User: How can a small protein grip a surface where aromatic rings lie among charged side chains? The target is a Knr4/Smi1-like domain-containing protein from Halomonadaceae, and the binder is a 78-residue minibinder.

Target sequence: MSTRITEEHRLALHQLVGPGAAEALADSGLPQPPGELEALPHDQGFVARTGAREYLVAHRLGWTPDVTMPPWCFERCDRLLRLQGKTWCEVMSELCSHDMRRMSPGDWFMGSVGGVDVWLYAMGGDGDGGVLIGCDPSLGDYLRRVLDAVIADRYQRFN

Starting binder: DEEHMRLTFRDDRNRRVSVRVRLVREDDDDRYRMRIRIRVDGGPPFSFDFRFTARDRNLTSPVLAIILFAIRQVLRLS

Computed backbone of the complex, before any changes:
Amino acid sequence: MSTRITEEHRLALHQLVGPGAAEALADSGLPQPPGELEALPHDQGFVARTGAREYLVAHRLGWTPDVTMPPWCFERCDRLLRLQGKTWCEVMSELCSHDMRRMSPGDWFMGSVGGVDVWLYAMGGDGDGGVLIGCDPSLGDYLRRVLDAVIADRYQRFN
Amino acid sequence: DEEHMRLTFRDDRNRRVSVRVRLVREDDDDRYRMRIRIRVDGGPPFSFDFRFTARDRNLTSPVLAIILFAIRQVLRLS
Repeated sequence: MSTRITEEHRLALHQLVGPGAAEALADSGLPQPPGELEALPHDQGFVARTGAREYLVAHRLGWTPDVTMPPWCFERCDRLLRLQGKTWCEVMSELCSHDMRRMSPGDWFMGSVGGVDVWLYAMGGDGDGGVLIGCDPSLGDYLRRVLDAVIADRYQRFN
Repeated sequence: DEEHMRLTFRDDRNRRVSVRVRLVREDDDDRYRMRIRIRVDGGPPFSFDFRFTARDRNLTSPVLAIILFAIRQVLRLS
């Protein structure tokens, strides 16, 4: 399949912070990544452990925990892009120093892509695979343009 | 109807961290939007955009938690 970028509009992001965060995940039947900077999938998305008592919950149905403070829960308005296709690792190699070939489905990474600070979640391997990219919404259009340009340039070079 | 906050401090590696916060109430449902920009040693900004609900309009605790989270993310990346 040809490599392409699509917008992700149906994944809600909530950040949990503080004491009781892991218990709130368990009460909702959500996975608890065992290590910091690790992620685990669930039926409607994933959970990434962003720190000791910090979790990013990605959920297609708009999960809201039934908690009292703490833990604190707030919505993240990150821009979400999906990069998918046979050459997605090669596209990323032109923009990111982290080698995407070392990522397995479900892996979480935070770093820079095309000069934009992002988080990456490697998507499952039916077919060609890919990555979900989250970034500051004010930089989303710029990041999209950079990725599209690399994809178009590679298409010219190899077809 | 928006609030602004600025703070500057040094982290445990003596880097200068500056934080700018914009807090806006979005409607009468006790919902708020919070935009944060953070710089380390005058470098490129890290930007965050969050929403939360604060029933009873008690903003101190959630605002502080969000700012500290954003700072932790930046220092982890820097």

Advisor: It has to cover the rings while satisfying the polar groups around them. Initially, the binder's fourth strand pairs with the target's backbone at Glu75 and Cys77, while its helix lies across the target's Trp72, Phe74 and Glu54. All structures and outcomes here are computed, not measured. Each candidate carries mutations in the binder and is compared with the parent, the best design so far.

User: True or false: a candidate with p.Phe50Tyr and p.Ala65Glu would outperform the parent.

Advisor: False, it is predicted to underperform. Tyr50 on the binder's strand still rests against the target's Phe74 and Arg76, and Glu65 on the helix against its Trp72. The unchanged partners explain little, though either new polar group may be costly to bury.

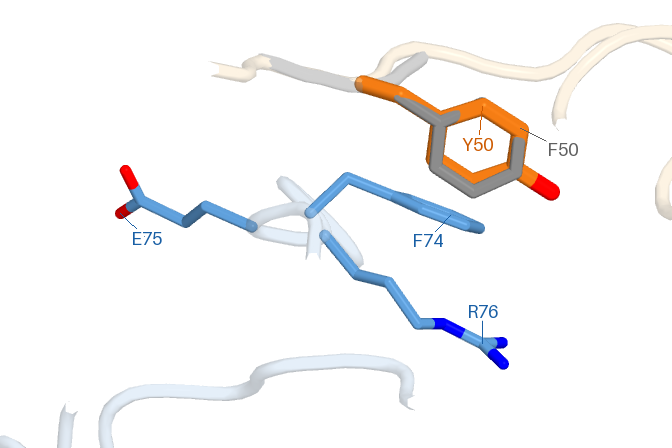
Binder mutation p.Phe50Tyr near target Phe74, Glu75 and Arg76, with the old side chain gray, the new one orange and target residues blue. The close-ups each come from a single predicted structure, whose polar contacts are dashed; the text follows the consensus of the predictions, so the two can differ.

User: Do p.Phe69Tyr and p.Arg72Ala weaken the interaction?

Advisor: Yes, the predicted weakening is large, and no reliable bound arrangement emerges. In the parent's helix, Phe69 covers the target's Gln15, Val17, Glu54 and Phe74, and Arg72 forms a salt bridge with that glutamate. Alanine cannot make the bridge, and tyrosine's hydroxyl may not fit; either could be responsible.

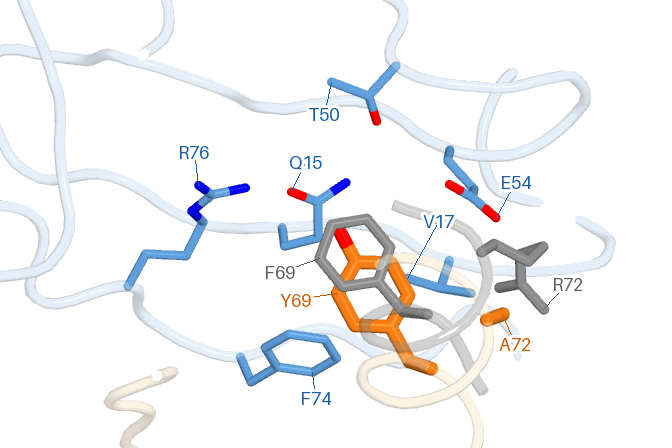
Mutations p.Phe69Tyr and p.Arg72Ala near target Gln15, Val17, Glu54 and Phe74.

User: Which way does binding move with p.Asp49Thr and p.Ile66Ala?

Advisor: Upward: predicted binding improves, and this candidate becomes the parent. Thr49 keeps the strand's backbone pairing with target Cys77, and adds hydrogen bonds to target Asp136 and contact with Pro137. Removing a negative charge near that aspartate plausibly helps. On the helix, the smaller Ala66 still reaches target Phe74, which gains the binder's Ala65 as a partner and loses its Phe69. The mutations share the credit.

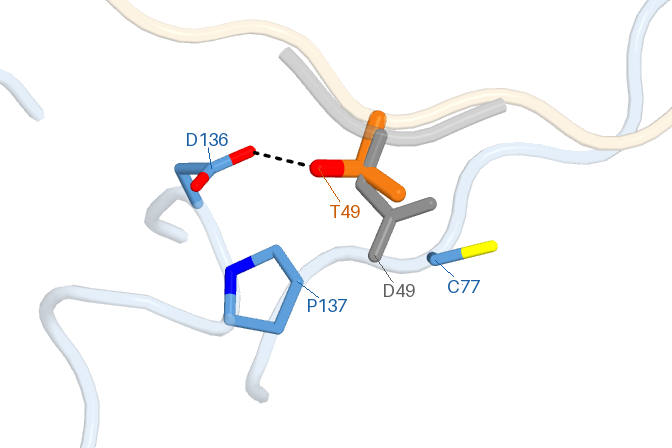
Mutation p.Asp49Thr near target Cys77, Asp136 and Pro137.

User: Which binds more tightly, the new parent or a candidate with p.Ala65Gln and p.Ala66Gly?

Advisor: Neither; they look equivalent in the model, so the parent stays. Gln65 keeps the helix's contact with target Phe74 but leaves Trp72, while Gly66 only grazes Phe74.

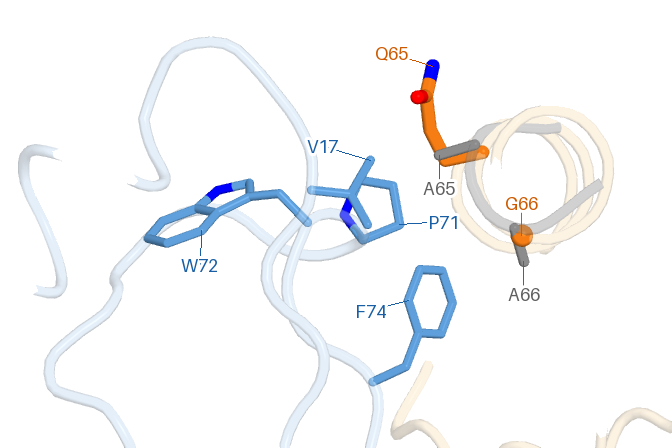
Mutations p.Ala65Gln and p.Ala66Gly near target Trp72 and Phe74.

User: What is the expected outcome of p.Phe50Tyr with p.Phe69Val?

Advisor: Probably much diminished binding. Tyr50 keeps the same partners, and Val69 still meets the target's Gln15, Val17 and Glu54, even adding Phe74. Touching a surface is not filling it, however, and valine may be a poor substitute for a broad ring. Tyr50 may contribute too, having appeared in an earlier setback.

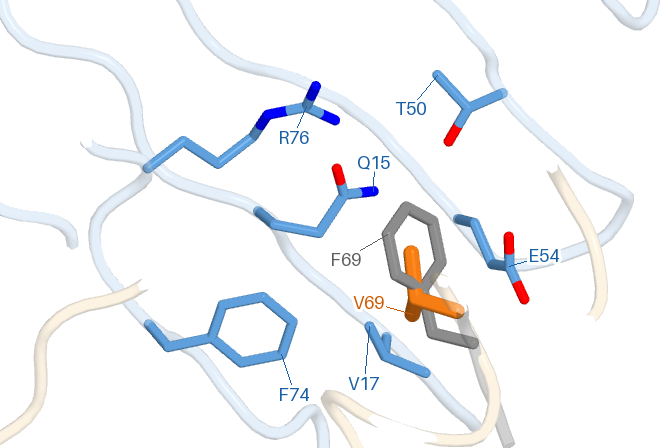
Mutation p.Phe69Val near target Gln15, Val17, Glu54 and Phe74.

User: Is the version with p.Ser61Glu and p.Arg76His a better binder than the parent?

Advisor: No, they are predicted to be on par. Glu61 lies against target Trp72 as serine does. Near the helix's end, His76 keeps contact with target Leu37 but gives up arginine's salt bridge to Glu36 and hydrogen bond to the target's Thr50 backbone. Those links appear dispensable here.

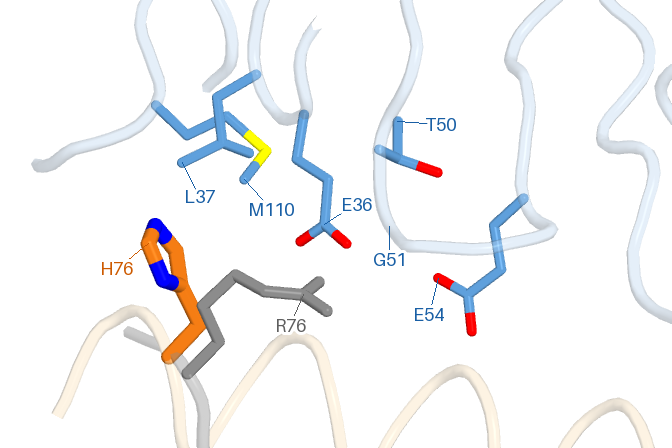
Mutation p.Arg76His near target Glu36, Leu37 and Thr50.

User: True or false: p.Phe52Leu with p.Gln73Glu would outperform the parent.

Advisor: False, predicted binding is weaker. Leu52 preserves the strand's contact with target Phe74. On the helix, Gln73 donates hydrogen bonds to the target's Glu54 and Thr50 backbone, whereas Glu73 loses them and brings a negative charge close to Glu54. Repulsion is the likelier cause, though it is not isolated.

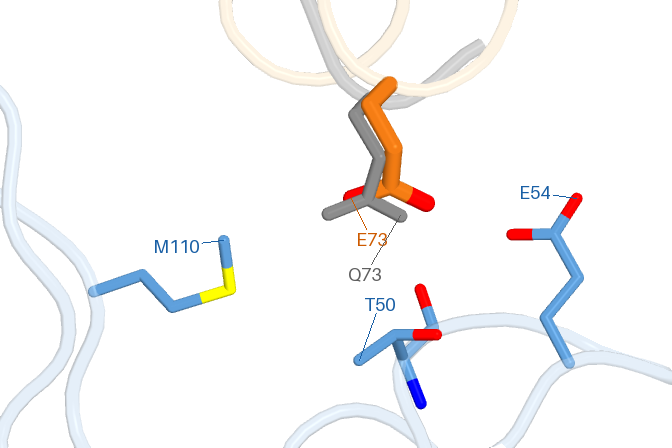
Mutation p.Gln73Glu near target Thr50 and Glu54.

User: Do p.Phe46Leu and p.Arg72Tyr weaken the interaction?

Advisor: Yes, the model shows a large loss. Leu46 on the strand keeps phenylalanine's contact with target Asp117. Tyr72 rests against target Glu54, but a neutral ring cannot replace arginine's salt bridge, which probably accounts for the decline.

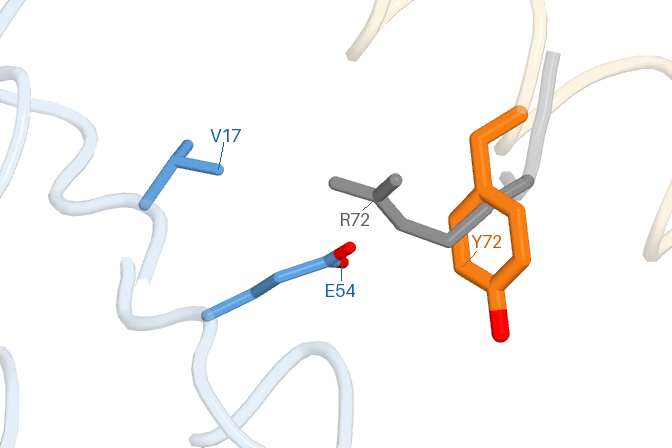
Mutation p.Arg72Tyr near target Val17 and Glu54.

User: In which direction do p.Arg51His and p.Phe52Ile shift binding?

Advisor: Neither direction, by prediction. His51 retains the strand pairing with target Glu75, which uses backbone atoms, and still contacts Cys77. Ile52 covers target Phe74 in phenylalanine's place, suggesting that a nonaromatic, hydrophobic side chain can serve there.

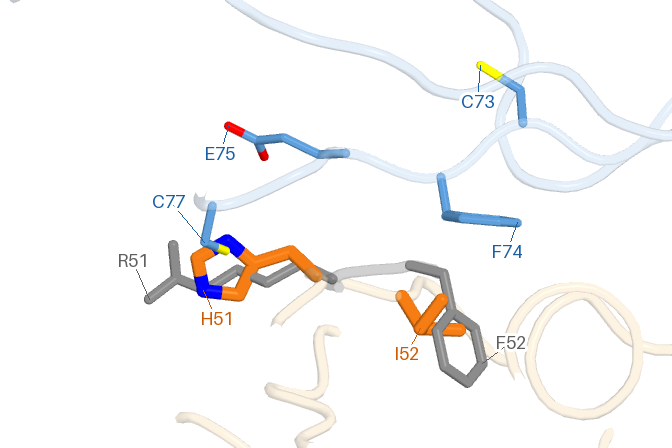
Mutations p.Arg51His and p.Phe52Ile near target Phe74, Glu75 and Cys77.

User: Compare the parent with a candidate carrying p.Thr49Arg and p.Pro62Tyr: which binds more tightly?

Advisor: Neither is predicted to have the edge. Arg49 keeps the pairing with target Cys77 but loses threonine's hydrogen bonds to Asp136, which now bonds with the binder's Ser47. On the helix, Tyr62 extends proline's contact with target Trp72 to Met69 and Phe74. Gains and losses may cancel.

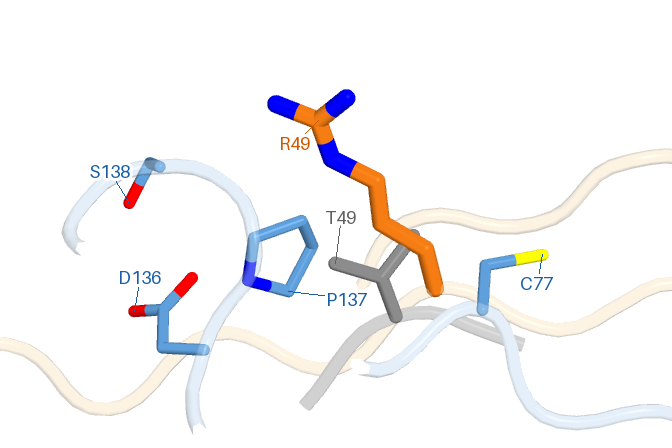
Mutation p.Thr49Arg near target Cys77, Asp136 and Pro137.

User: What should I expect from p.Arg55Pro and p.Ala65Val?

Advisor: Probably unchanged binding. Pro55, in a binder loop, drops arginine's contact with target Thr68. Val65 stays on target Phe74 and trades Trp72 for Val17, one hydrophobic neighbor for another.

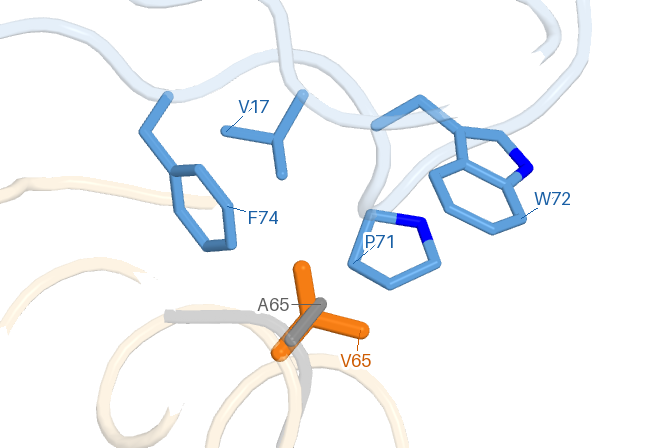
Mutation p.Ala65Val near target Val17, Trp72 and Phe74.

User: Do p.Arg51Asn and p.Arg72Tyr make a better binder?

Advisor: No, a far poorer one is predicted. Asn51 maintains the backbone pairing with target Glu75, though it loses touch with Cys77. Tyr72 hardly reaches target Glu54. Every candidate so far lacking the binder's Arg72 fares badly, which points to its salt bridge.

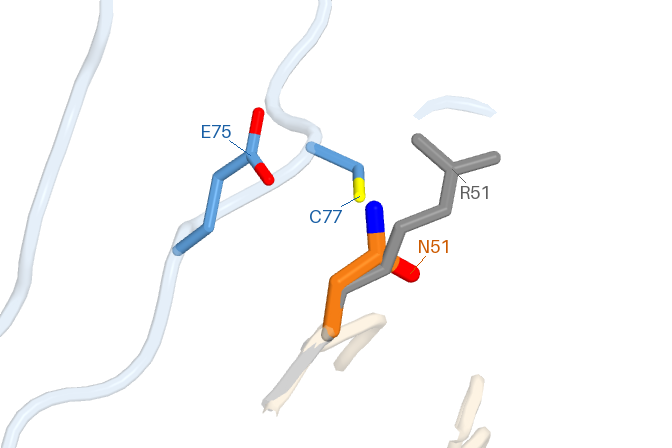
Mutation p.Arg51Asn near target Glu75 and Cys77.

User: True or false: p.Arg35Gln with p.Phe46Tyr would outperform the parent.

Advisor: False, the two are predicted to tie. Arg35, on the binder's third strand, only brushes the target's Asp136 and Ser138, so glutamine has little to lose. Tyr46 sits against target Asp117 as phenylalanine does.

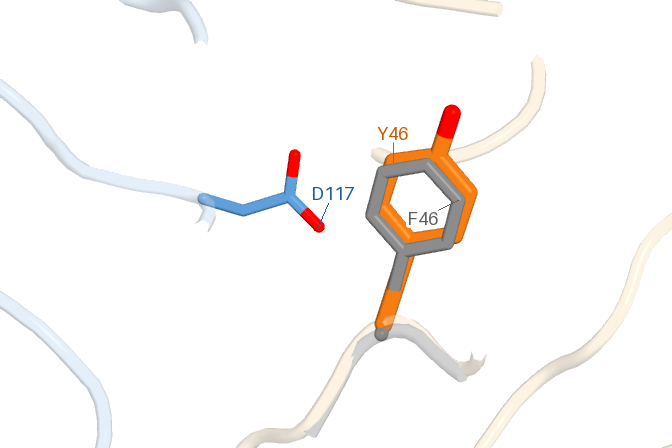
Mutation p.Phe46Tyr near target Asp117.

User: Do p.Phe50His and p.Ser61Thr weaken the interaction?

Advisor: Yes, sharply in the prediction, which no longer settles on a dependable complex. The parent's Phe50 lies against the target's Phe74 and Arg76, and its Ser61 against Trp72. Since position 61 accepted glutamate earlier, the polar histidine is the stronger suspect, although there are no new contacts to confirm it.

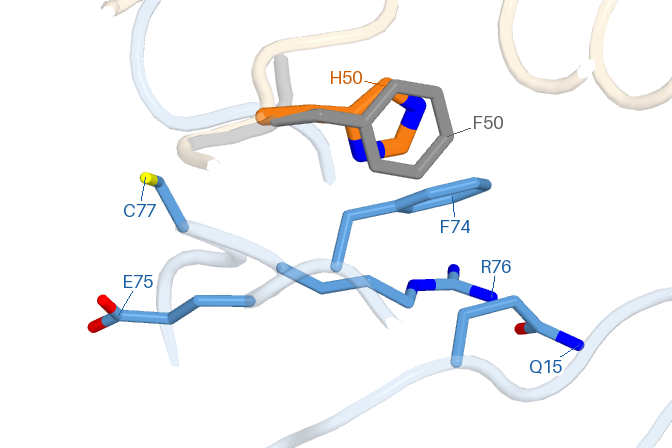
Mutation p.Phe50His near target Phe74, Glu75 and Arg76.

User: Which way does binding go with p.Phe50Met and p.Pro62Ala?

Advisor: Upward: the computed binding improves, and both mutations pass into a new parent. Met50 retains the target's Phe74 and Arg76 as partners, and Ala62 retains Trp72, so the contacts do not explain the gain. Flexible, nonpolar methionine may fit more closely, or alanine may suit the helix better than proline.

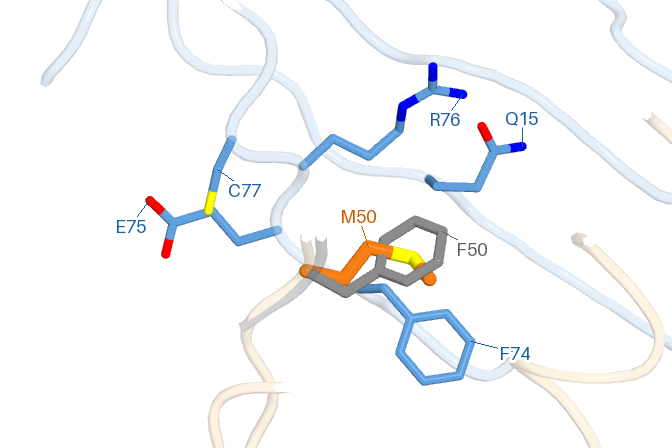
Mutation p.Phe50Met near target Phe74, Glu75 and Arg76.

User: Which binds more tightly, this parent or a candidate with p.Arg6Thr and p.Phe69Ile?

Advisor: The parent, by a wide predicted margin. Position 6, on the binder's first strand, has no lasting target contact either way. Ile69 keeps the target's Gln15 and Val17 but exchanges Glu54 for Phe74. The binder's Arg51 also loses a salt bridge to target Glu75, and its Gln73 a bond to the target's Thr50 backbone, so losing the ring may unsettle the wider interface.

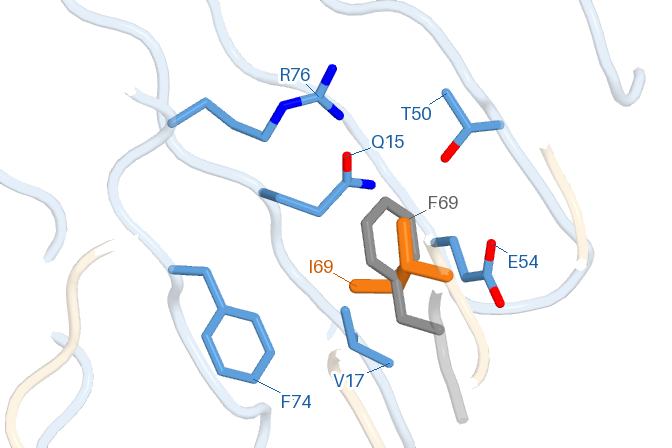
Mutation p.Phe69Ile near target Gln15, Val17, Glu54 and Phe74.

User: What is the expected outcome of p.Phe46His with p.Phe69Ile?

Advisor: Probably far weaker binding. His46 adds a hydrogen bond to target Asp117, but Ile69 brings the same shifts as before, and the binder's Gln73 now loses target Glu54 too. A similar decline alongside different mutations implicates isoleucine.

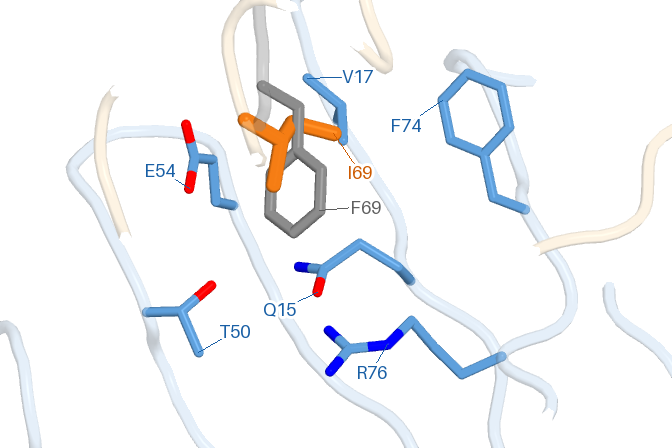
Mutation p.Phe69Ile near target Val17, Thr50, Glu54 and Phe74.

User: Is the candidate with p.Ser47Pro and p.Ser61Glu a better binder?

Advisor: No, the model puts it level with the parent. Pro47 on the strand keeps serine's contact with target Asp136 and adds Leu139, while Glu61 stays against target Trp72. The binder's Arg57 also reaches the target's Met69 and Trp72, without evident benefit.

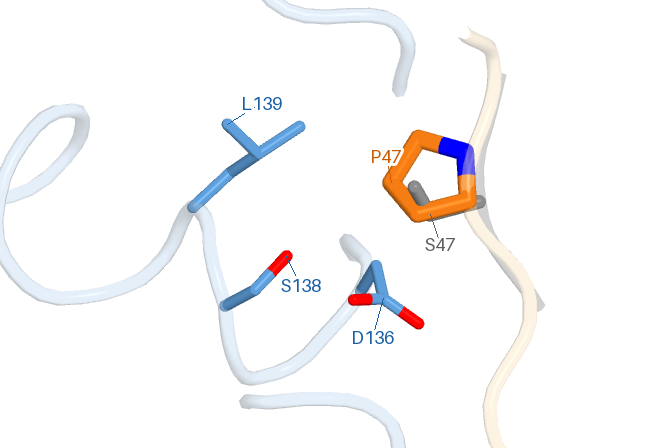
Mutation p.Ser47Pro near target Asp136, Ser138 and Leu139.

User: True or false: p.Phe46Ile with p.Ala65Ser would outperform the parent.

Advisor: False, a tie is predicted. Ile46 still meets target Asp117, and Ser65 adds a hydrogen bond to alanine's contact with target Trp72. That bond may merely replace one made with water.

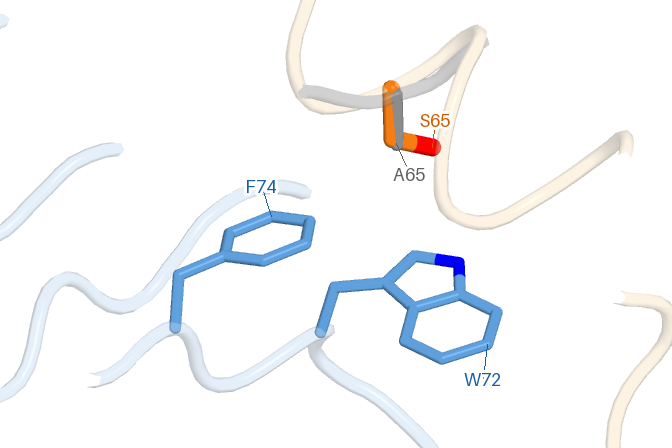
Mutation p.Ala65Ser near target Trp72 and Phe74.

User: Which design comes out best, and what does this target want?

Advisor: The best carries p.Asp49Thr, p.Phe50Met, p.Pro62Ala and p.Ile66Ala. It is predicted to bind far better than the starting design, with a confidently modelled interface.

Final binder: DEEHMRLTFRDDRNRRVSVRVRLVREDDDDRYRMRIRIRVDGGPPFSFTMRFTARDRNLTSAVLAAILFAIRQVLRLS

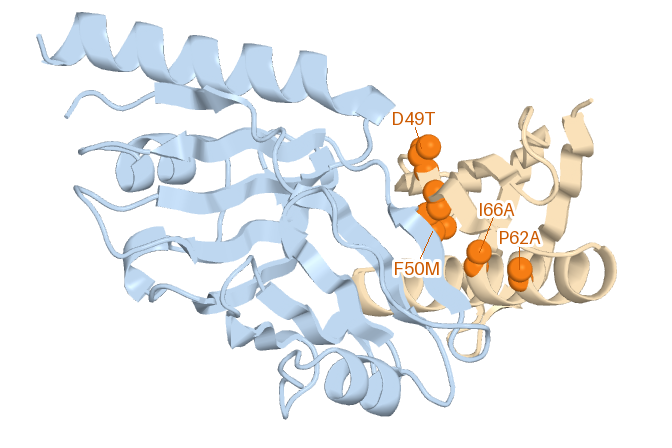
The final complex, with the target pale blue, the binder pale orange and side chains that differ from the start as orange spheres.

Because the mutations come in pairs, individual preferences are inferences. On the binder's helix, the predictions favor Phe69 over the target's Gln15 and Val17, with a positive Arg72 and a hydrogen-bond-donating Gln73 facing target Glu54. Small alanines at binder positions 62 and 66 suffice against the target's Trp72 and Phe74.

On the binder's strand, they favor backbone pairing from positions 49 and 51 to the target's Cys77 and Glu75, threonine rather than aspartate at 49 near target Asp136, and nonpolar side chains at 50 and 52 against target Phe74, with methionine at 50 in the best design. Binder positions 46, 61 and 65 appear more forgiving, though added contacts there bring no clear gain.

The predictions argue against tyrosine or histidine at binder position 50, tyrosine, valine or isoleucine at 69, losing the positive charge at 72, and placing a negative charge at 73 beside the target's Glu54.